A tryptophan, set in a loop between two nearby prolines, marks one edge of a largely hydrophobic site on a DUF4442 domain-containing protein from Myxococcota. That protein is the target, and the binder is a helical, 76-residue minibinder. Every structure and outcome described here comes from computation, and none from measurement.

Target sequence: MRLSQALPNWIPLKLDLSRFGESNPIREVWDRLSGLPGGTIIFSRFLGMLAPYSGTIKAHVVELRHGYARVLMEDRRAVRNHLDSVHAIALINLAEITTGVAMMYGIPDDARGILRGLSIEYLKKARGTIQGECHVDPPDSNEKRAYTVEAVLTDTNGELVARAKADWLIGPKR

Starting binder sequence: SIEEELEKLRAAGKLSPKKFVEAIAKLLGENPDDDEGYNQVFDIIEENSSDPLEIVYLYLEAIGEFSKYTGYDFNQ

Each candidate adds mutations to the current lead and is compared with it. The starting binder is the first lead. Target residues are identified as such, and all other residues belong to the binder.

With Asn39Trp, in the binder's third helix, predicted binding is greatly reduced. The asparagine hydrogen-bonds to target Arg45 through both side-chain and backbone contacts. Tryptophan gives these up and lies against target Ile41, Arg45, Lys58 and His60, while Glu36 comes near the like-charged target Glu74. The broader packing apparently cannot repay the lost hydrogen bonds.

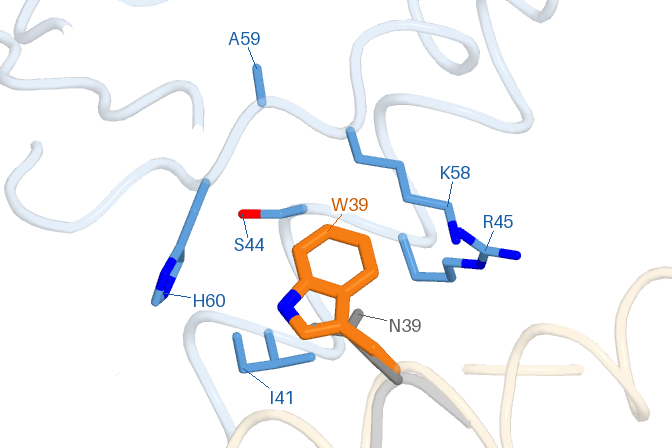
Asn39Trp near target Ile41, Arg45, Lys58 and His60, with the old side chain gray, the new one orange and target residues blue. Throughout, dashed lines are the polar contacts of just the one model drawn; only those that persist from model to model count as bonds in the text.

Asn39Gln also greatly reduces predicted binding. Glutamine keeps the amide and adds only a methylene, yet the complex can no longer be modelled with confidence. There are no reliable contacts to interpret, but hydrogen bonding to target Arg45 may require a shorter side chain.

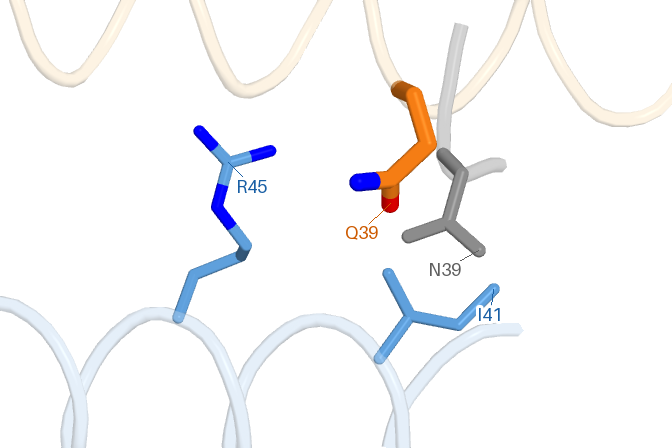
Asn39Gln beside target Ile41 and Arg45.

In the fourth helix, Tyr59Met reduces predicted binding. Tyrosine rests on target Leu33, Leu36 and Ile42 and hydrogen-bonds to the backbone of target Pro37. Methionine retains only the target Ile42 contact, and the binder shifts. A flexible chain seems a poor substitute for a ring that both packs and holds a hydroxyl in place.

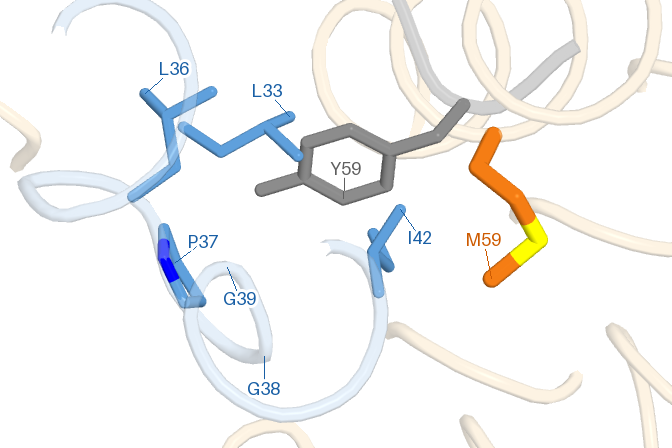
Tyr59Met among target Leu33, Leu36, Pro37 and Ile42.

The pair Pro32Ile/Leu53Phe leaves predicted binding reduced. Pro32, in a loop, touches target Pro37, whereas isoleucine finds no stable partner. In the fourth helix, Leu53 contacts target Phe20 and Phe46, and phenylalanine adds target Leu17 and Gly21. The binder moves, and Leu28 also leaves target Pro37. Losses at that loop may outweigh the ring's gains, but the two effects cannot be separated.

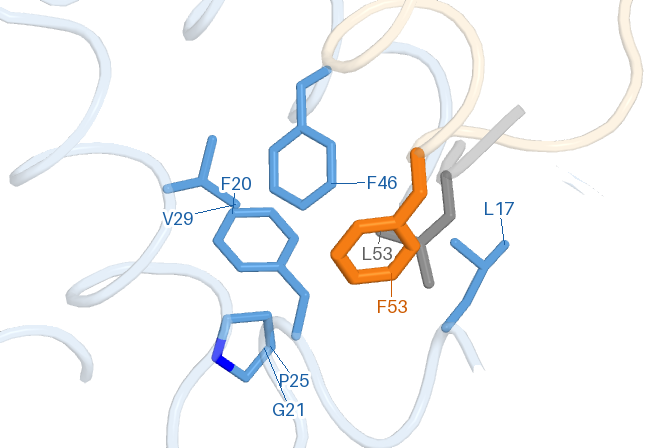
Leu53Phe near target Leu17, Phe20, Gly21 and Phe46.

Asn48Tyr, at the end of the third helix, improves predicted binding and becomes the current lead. Asparagine only grazes the target's first three residues, and tyrosine only grazes target Leu7, so direct contacts do not explain the gain. The binder does settle differently: Phe42 reaches target Phe46 and Met49, while Asp43 loses its salt bridge to target Lys58. The benefit may come from this repositioning.

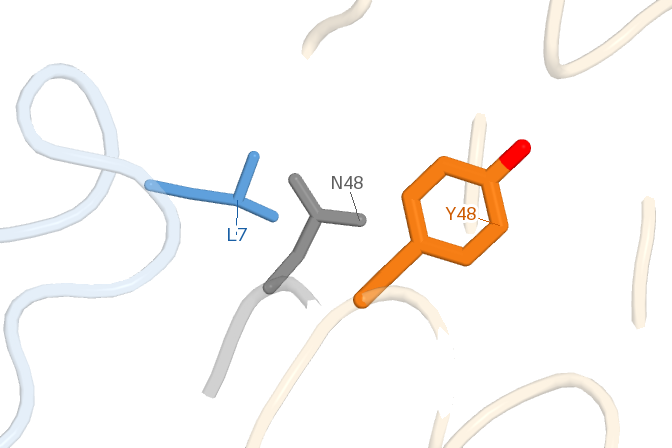
Asn48Tyr near target Leu7, with the old binder laid onto the new pose.

With Phe20Gly/Leu58Phe, predicted binding is sharply reduced. In the current lead, Phe20 of the second helix and Leu58 of the fourth both lean on target Trp10. Glycine makes no lasting contact, the new phenylalanine meets target Leu3 instead, and Pro17 leaves the tryptophan as the pose changes. Dismantling this hydrophobic cluster is a likely cause, and glycine may also loosen its helix.

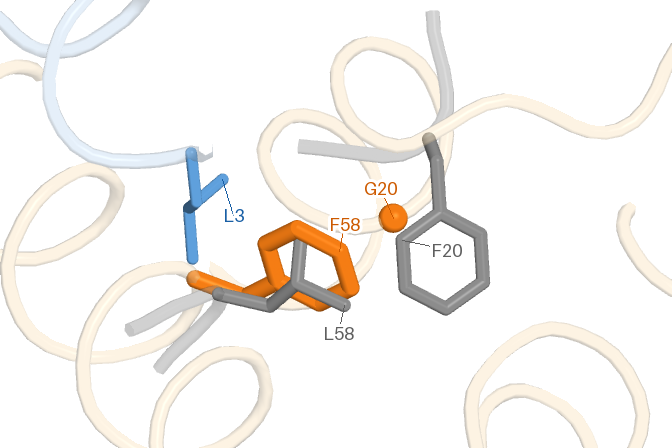
Phe20Gly/Leu58Phe with target Leu3, the old binder laid onto the new pose.

Tyr59Phe/Leu60Ile reduces predicted binding. Phenylalanine still packs against target Leu33 and Ile42, and isoleucine keeps leucine's contacts with target Arg32 and Leu33. The hydrogen bond to the target Pro37 backbone disappears, however, and Leu58 slips off target Trp10. The missing hydroxyl would fit the methionine result, although a β-branched residue in the helix could also contribute.

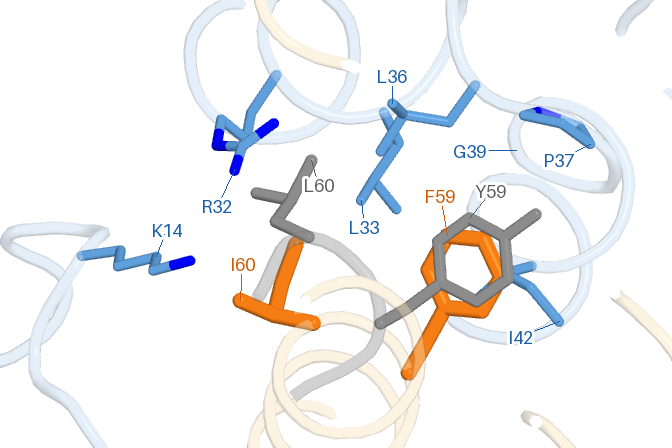
Tyr59Phe/Leu60Ile beside target Arg32, Leu33, Pro37 and Ile42.

For Leu15Met/Tyr59Glu, predicted binding is greatly reduced, and no reliable placement of the binder emerges. Leu15, in a loop, had only brushed target Trp10, while Tyr59 had been hydrogen-bonded and packed against target Leu33 and Ile42. A carboxylate in that greasy setting is the likelier problem, though neither mutation is tested alone.

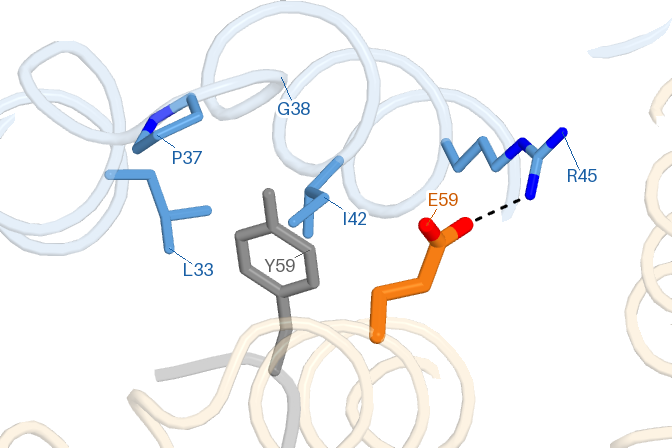
Tyr59Glu among target Leu33, Pro37 and Ile42.

Leu53Phe/Phe66Met improves predicted binding, and both mutations pass into the current lead. Phe53 keeps leucine's contacts with target Phe20 and Phe46 and extends to target Gly21, Pro25 and Leu50. Position 66, farther along the fourth helix, has no steady target contact before or after. Elsewhere, Tyr48 now packs on target Trp10, and Leu58 moves to target Ile11. The larger ring plausibly fills its hydrophobic patch better, but it fared differently alongside Pro32Ile, so its partner mutation or the background may matter.

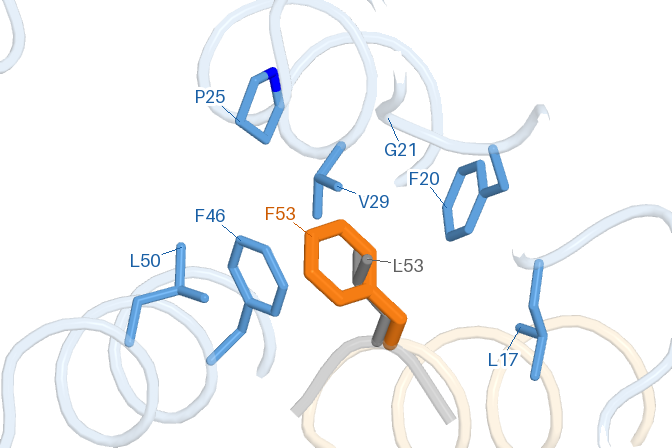
Leu53Phe among target Phe20, Gly21, Pro25, Phe46 and Leu50.

Predicted binding is reduced by Leu15Glu/Tyr48His. Both original residues now pack against target Trp10, and neither replacement holds a target contact. The binder shifts, drawing Phe53 off target Leu50 and Leu58 off target Ile11. More polar side chains appear ill suited to the tryptophan's surroundings, though the cost cannot be divided between them.

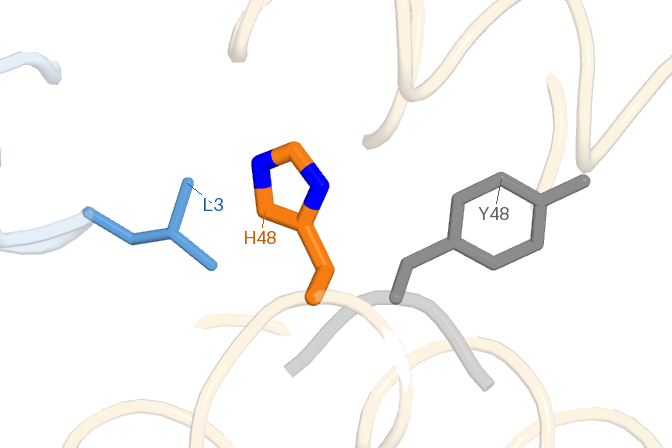
Tyr48His with target Leu3, the old binder laid onto the new pose.

Phe20Arg/Glu46Ala greatly reduces predicted binding. Arginine fails to keep phenylalanine's contact with target Trp10, and alanine, in the third helix, cannot form glutamate's salt bridge with target Arg45. Tyr48 also leaves the tryptophan as the binder moves. Two separate parts of the interface suffer at once, so either mutation could be responsible.

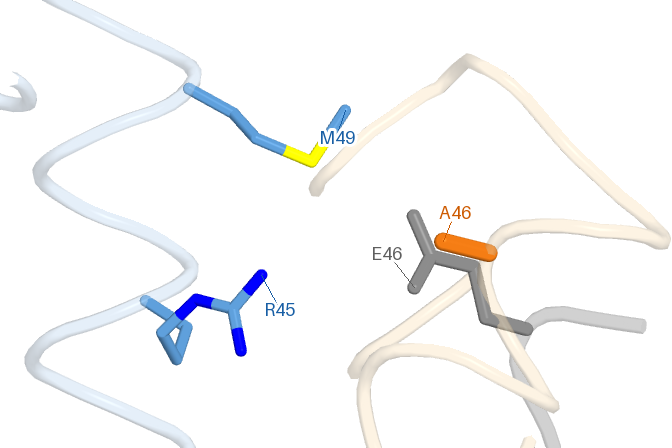
Glu46Ala beside target Arg45 and Met49.

With Pro17Gly/Asn39Ser, predicted binding is essentially unchanged, and the lead is kept. Pro17, in the second helix, packs on target Trp10 and Pro12, while glycine merely skims target Pro8. Tyr48 loses target Trp10 too. Serine, however, preserves asparagine's hydrogen bonds to target Arg45. Set beside the tryptophan and glutamine candidates, this suggests that position 39 needs a short polar side chain.

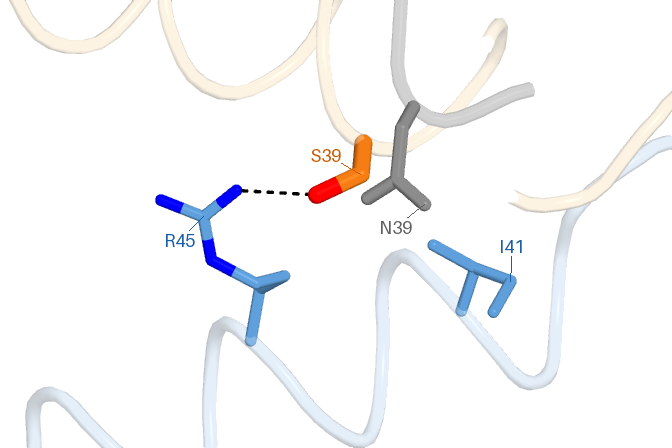
Asn39Ser beside target Ile41 and Arg45.

Tyr57Trp, in the fourth helix, leaves predicted binding about the same and is not carried forward. Tyrosine rests on target Leu17, whereas tryptophan scarcely reaches target Leu13. Pro17, Tyr48 and Glu54 each lose a contact with the target's tryptophan-bearing loop. That this costs so little suggests these contacts are individually dispensable.

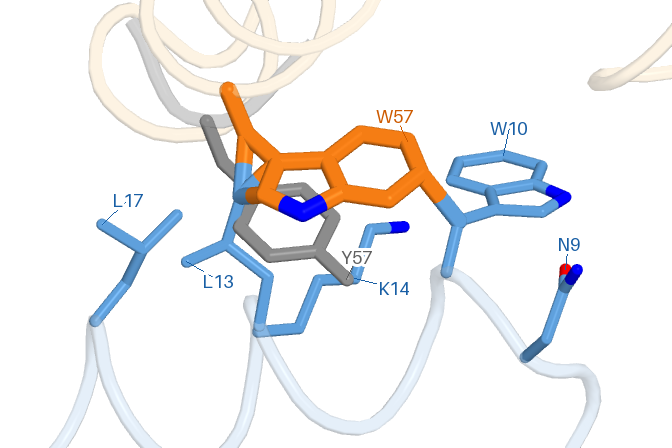
Tyr57Trp near target Trp10, Leu13 and Leu17.

Glu46Leu likewise leaves predicted binding virtually unchanged, and the lead stands. Leucine trades the salt bridge with target Arg45 for packing on target Met49, and Tyr59 regains target Leu33 and Leu36. The charge pair therefore looks replaceable. This points toward Phe20Arg as the trouble in the earlier pair, although alanine lacks leucine's compensating contact.

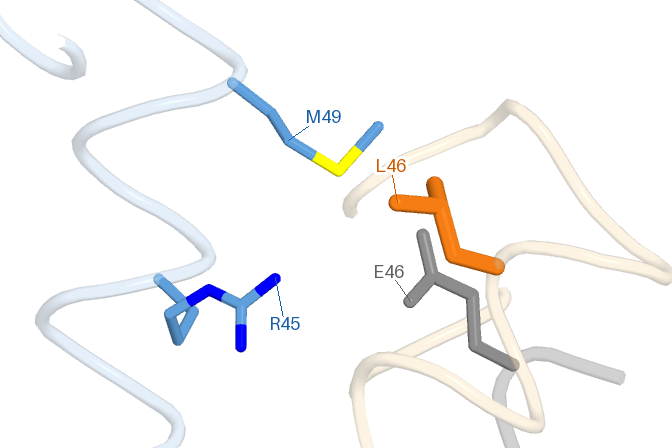
Glu46Leu beside target Arg45 and Met49.

Under Arg10Leu/Tyr38Glu, predicted binding is greatly reduced, and the binder's position becomes uncertain. Arg10, in the first helix, had hardly touched target Pro8. Tyr38, in the third, had covered target Pro37, Gly38 and Ile41. Exchanging that ring for a charge on a nonpolar surface is the more obvious suspect, but an effect of Arg10Leu on the binder's fold cannot be excluded.

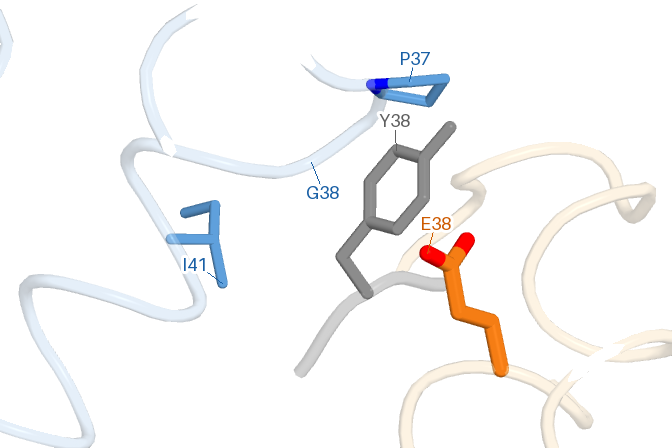
Tyr38Glu near target Pro37, Gly38 and Ile41, with the variant laid onto the earlier design's pose.

Phe20Ser/Leu58Ala steeply reduces predicted binding. Phe20 packs on target Trp10 and Leu58 on target Ile11, and neither small replacement keeps a contact. The binder shifts, and Phe53 loses target Pro25. Every candidate lacking Phe20 has fared much worse, which suggests that its ring matters, though each also carries a second mutation.

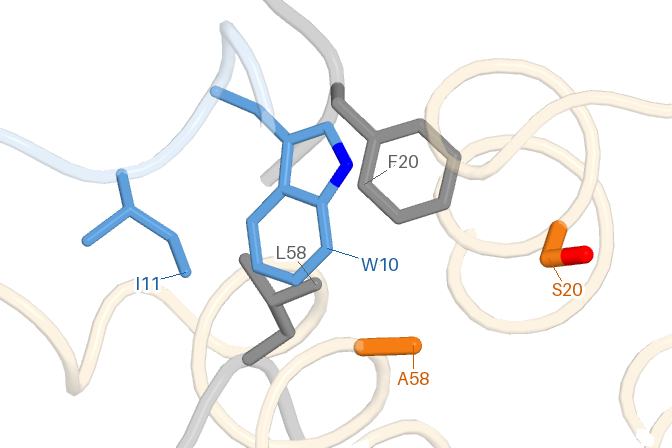
Phe20Ser/Leu58Ala near target Trp10 and Ile11.

Tyr48Asn restores the starting residue and greatly reduces predicted binding. Asparagine makes no steady contact, and as the binder moves, Phe20 also leaves target Trp10. Asp43 recovers its salt bridge to target Lys58, evidently without making up the loss. This single mutation isolates the value of Tyr48. Since earlier candidates lose its direct tryptophan contact at little cost, its role probably includes supporting the overall pose.

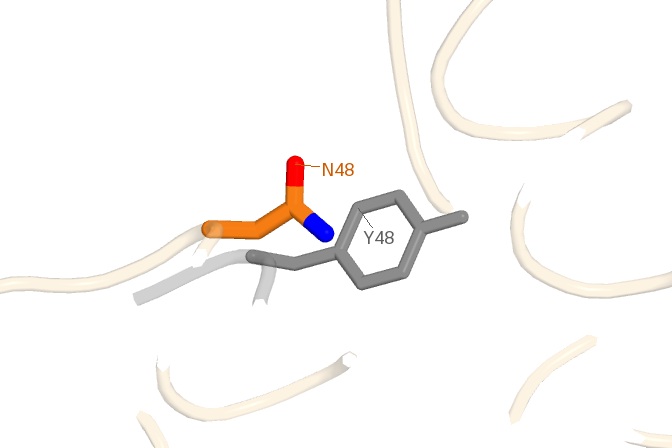
Tyr48Asn, with the old binder laid onto the new pose and no target residue close enough to be drawn.

The best design overall carries Asn48Tyr/Leu53Phe/Phe66Met. Its predicted binding is greatly improved over the starting binder, and its interface is modelled with confidence.

Final binder sequence: SIEEELEKLRAAGKLSPKKFVEAIAKLLGENPDDDEGYNQVFDIIEEYSSDPFEIVYLYLEAIGEMSKYTGYDFNQ

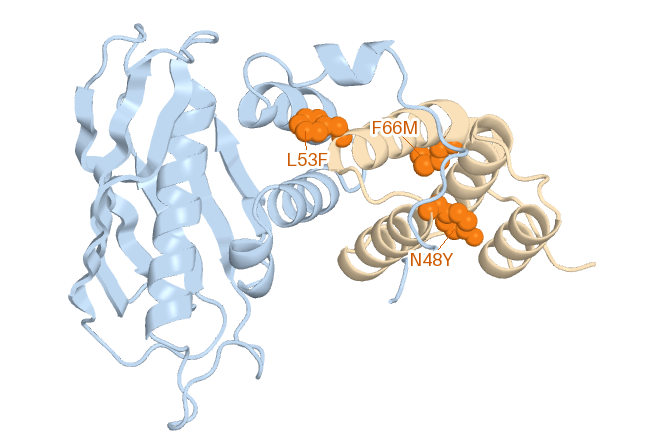
The whole final complex, with the target pale blue, the binder pale orange and the side chains that differ from the start as orange spheres.

For this target, the predictions favor hydrophobic coverage secured by a few well-placed hydrogen bonds. Around target Trp10 and Ile11, they favor tyrosine at binder position 48 and, on evidence from paired mutations, Phe20, Leu15 and Leu58. Phenylalanine at position 53 appears to suit the patch around target Phe20 and Phe46. At the target Pro37 loop, Tyr59 supplies both a ring and a backbone hydrogen bond, with Tyr38 packing nearby. Target Arg45 is best met by a short polar residue at position 39, asparagine or probably serine.

Positions 46 and 57, and probably 17, have some latitude. The predictions argue against a longer side chain at 39, against replacing Tyr59, against a negative charge at 38, and against small or charged residues around target Trp10.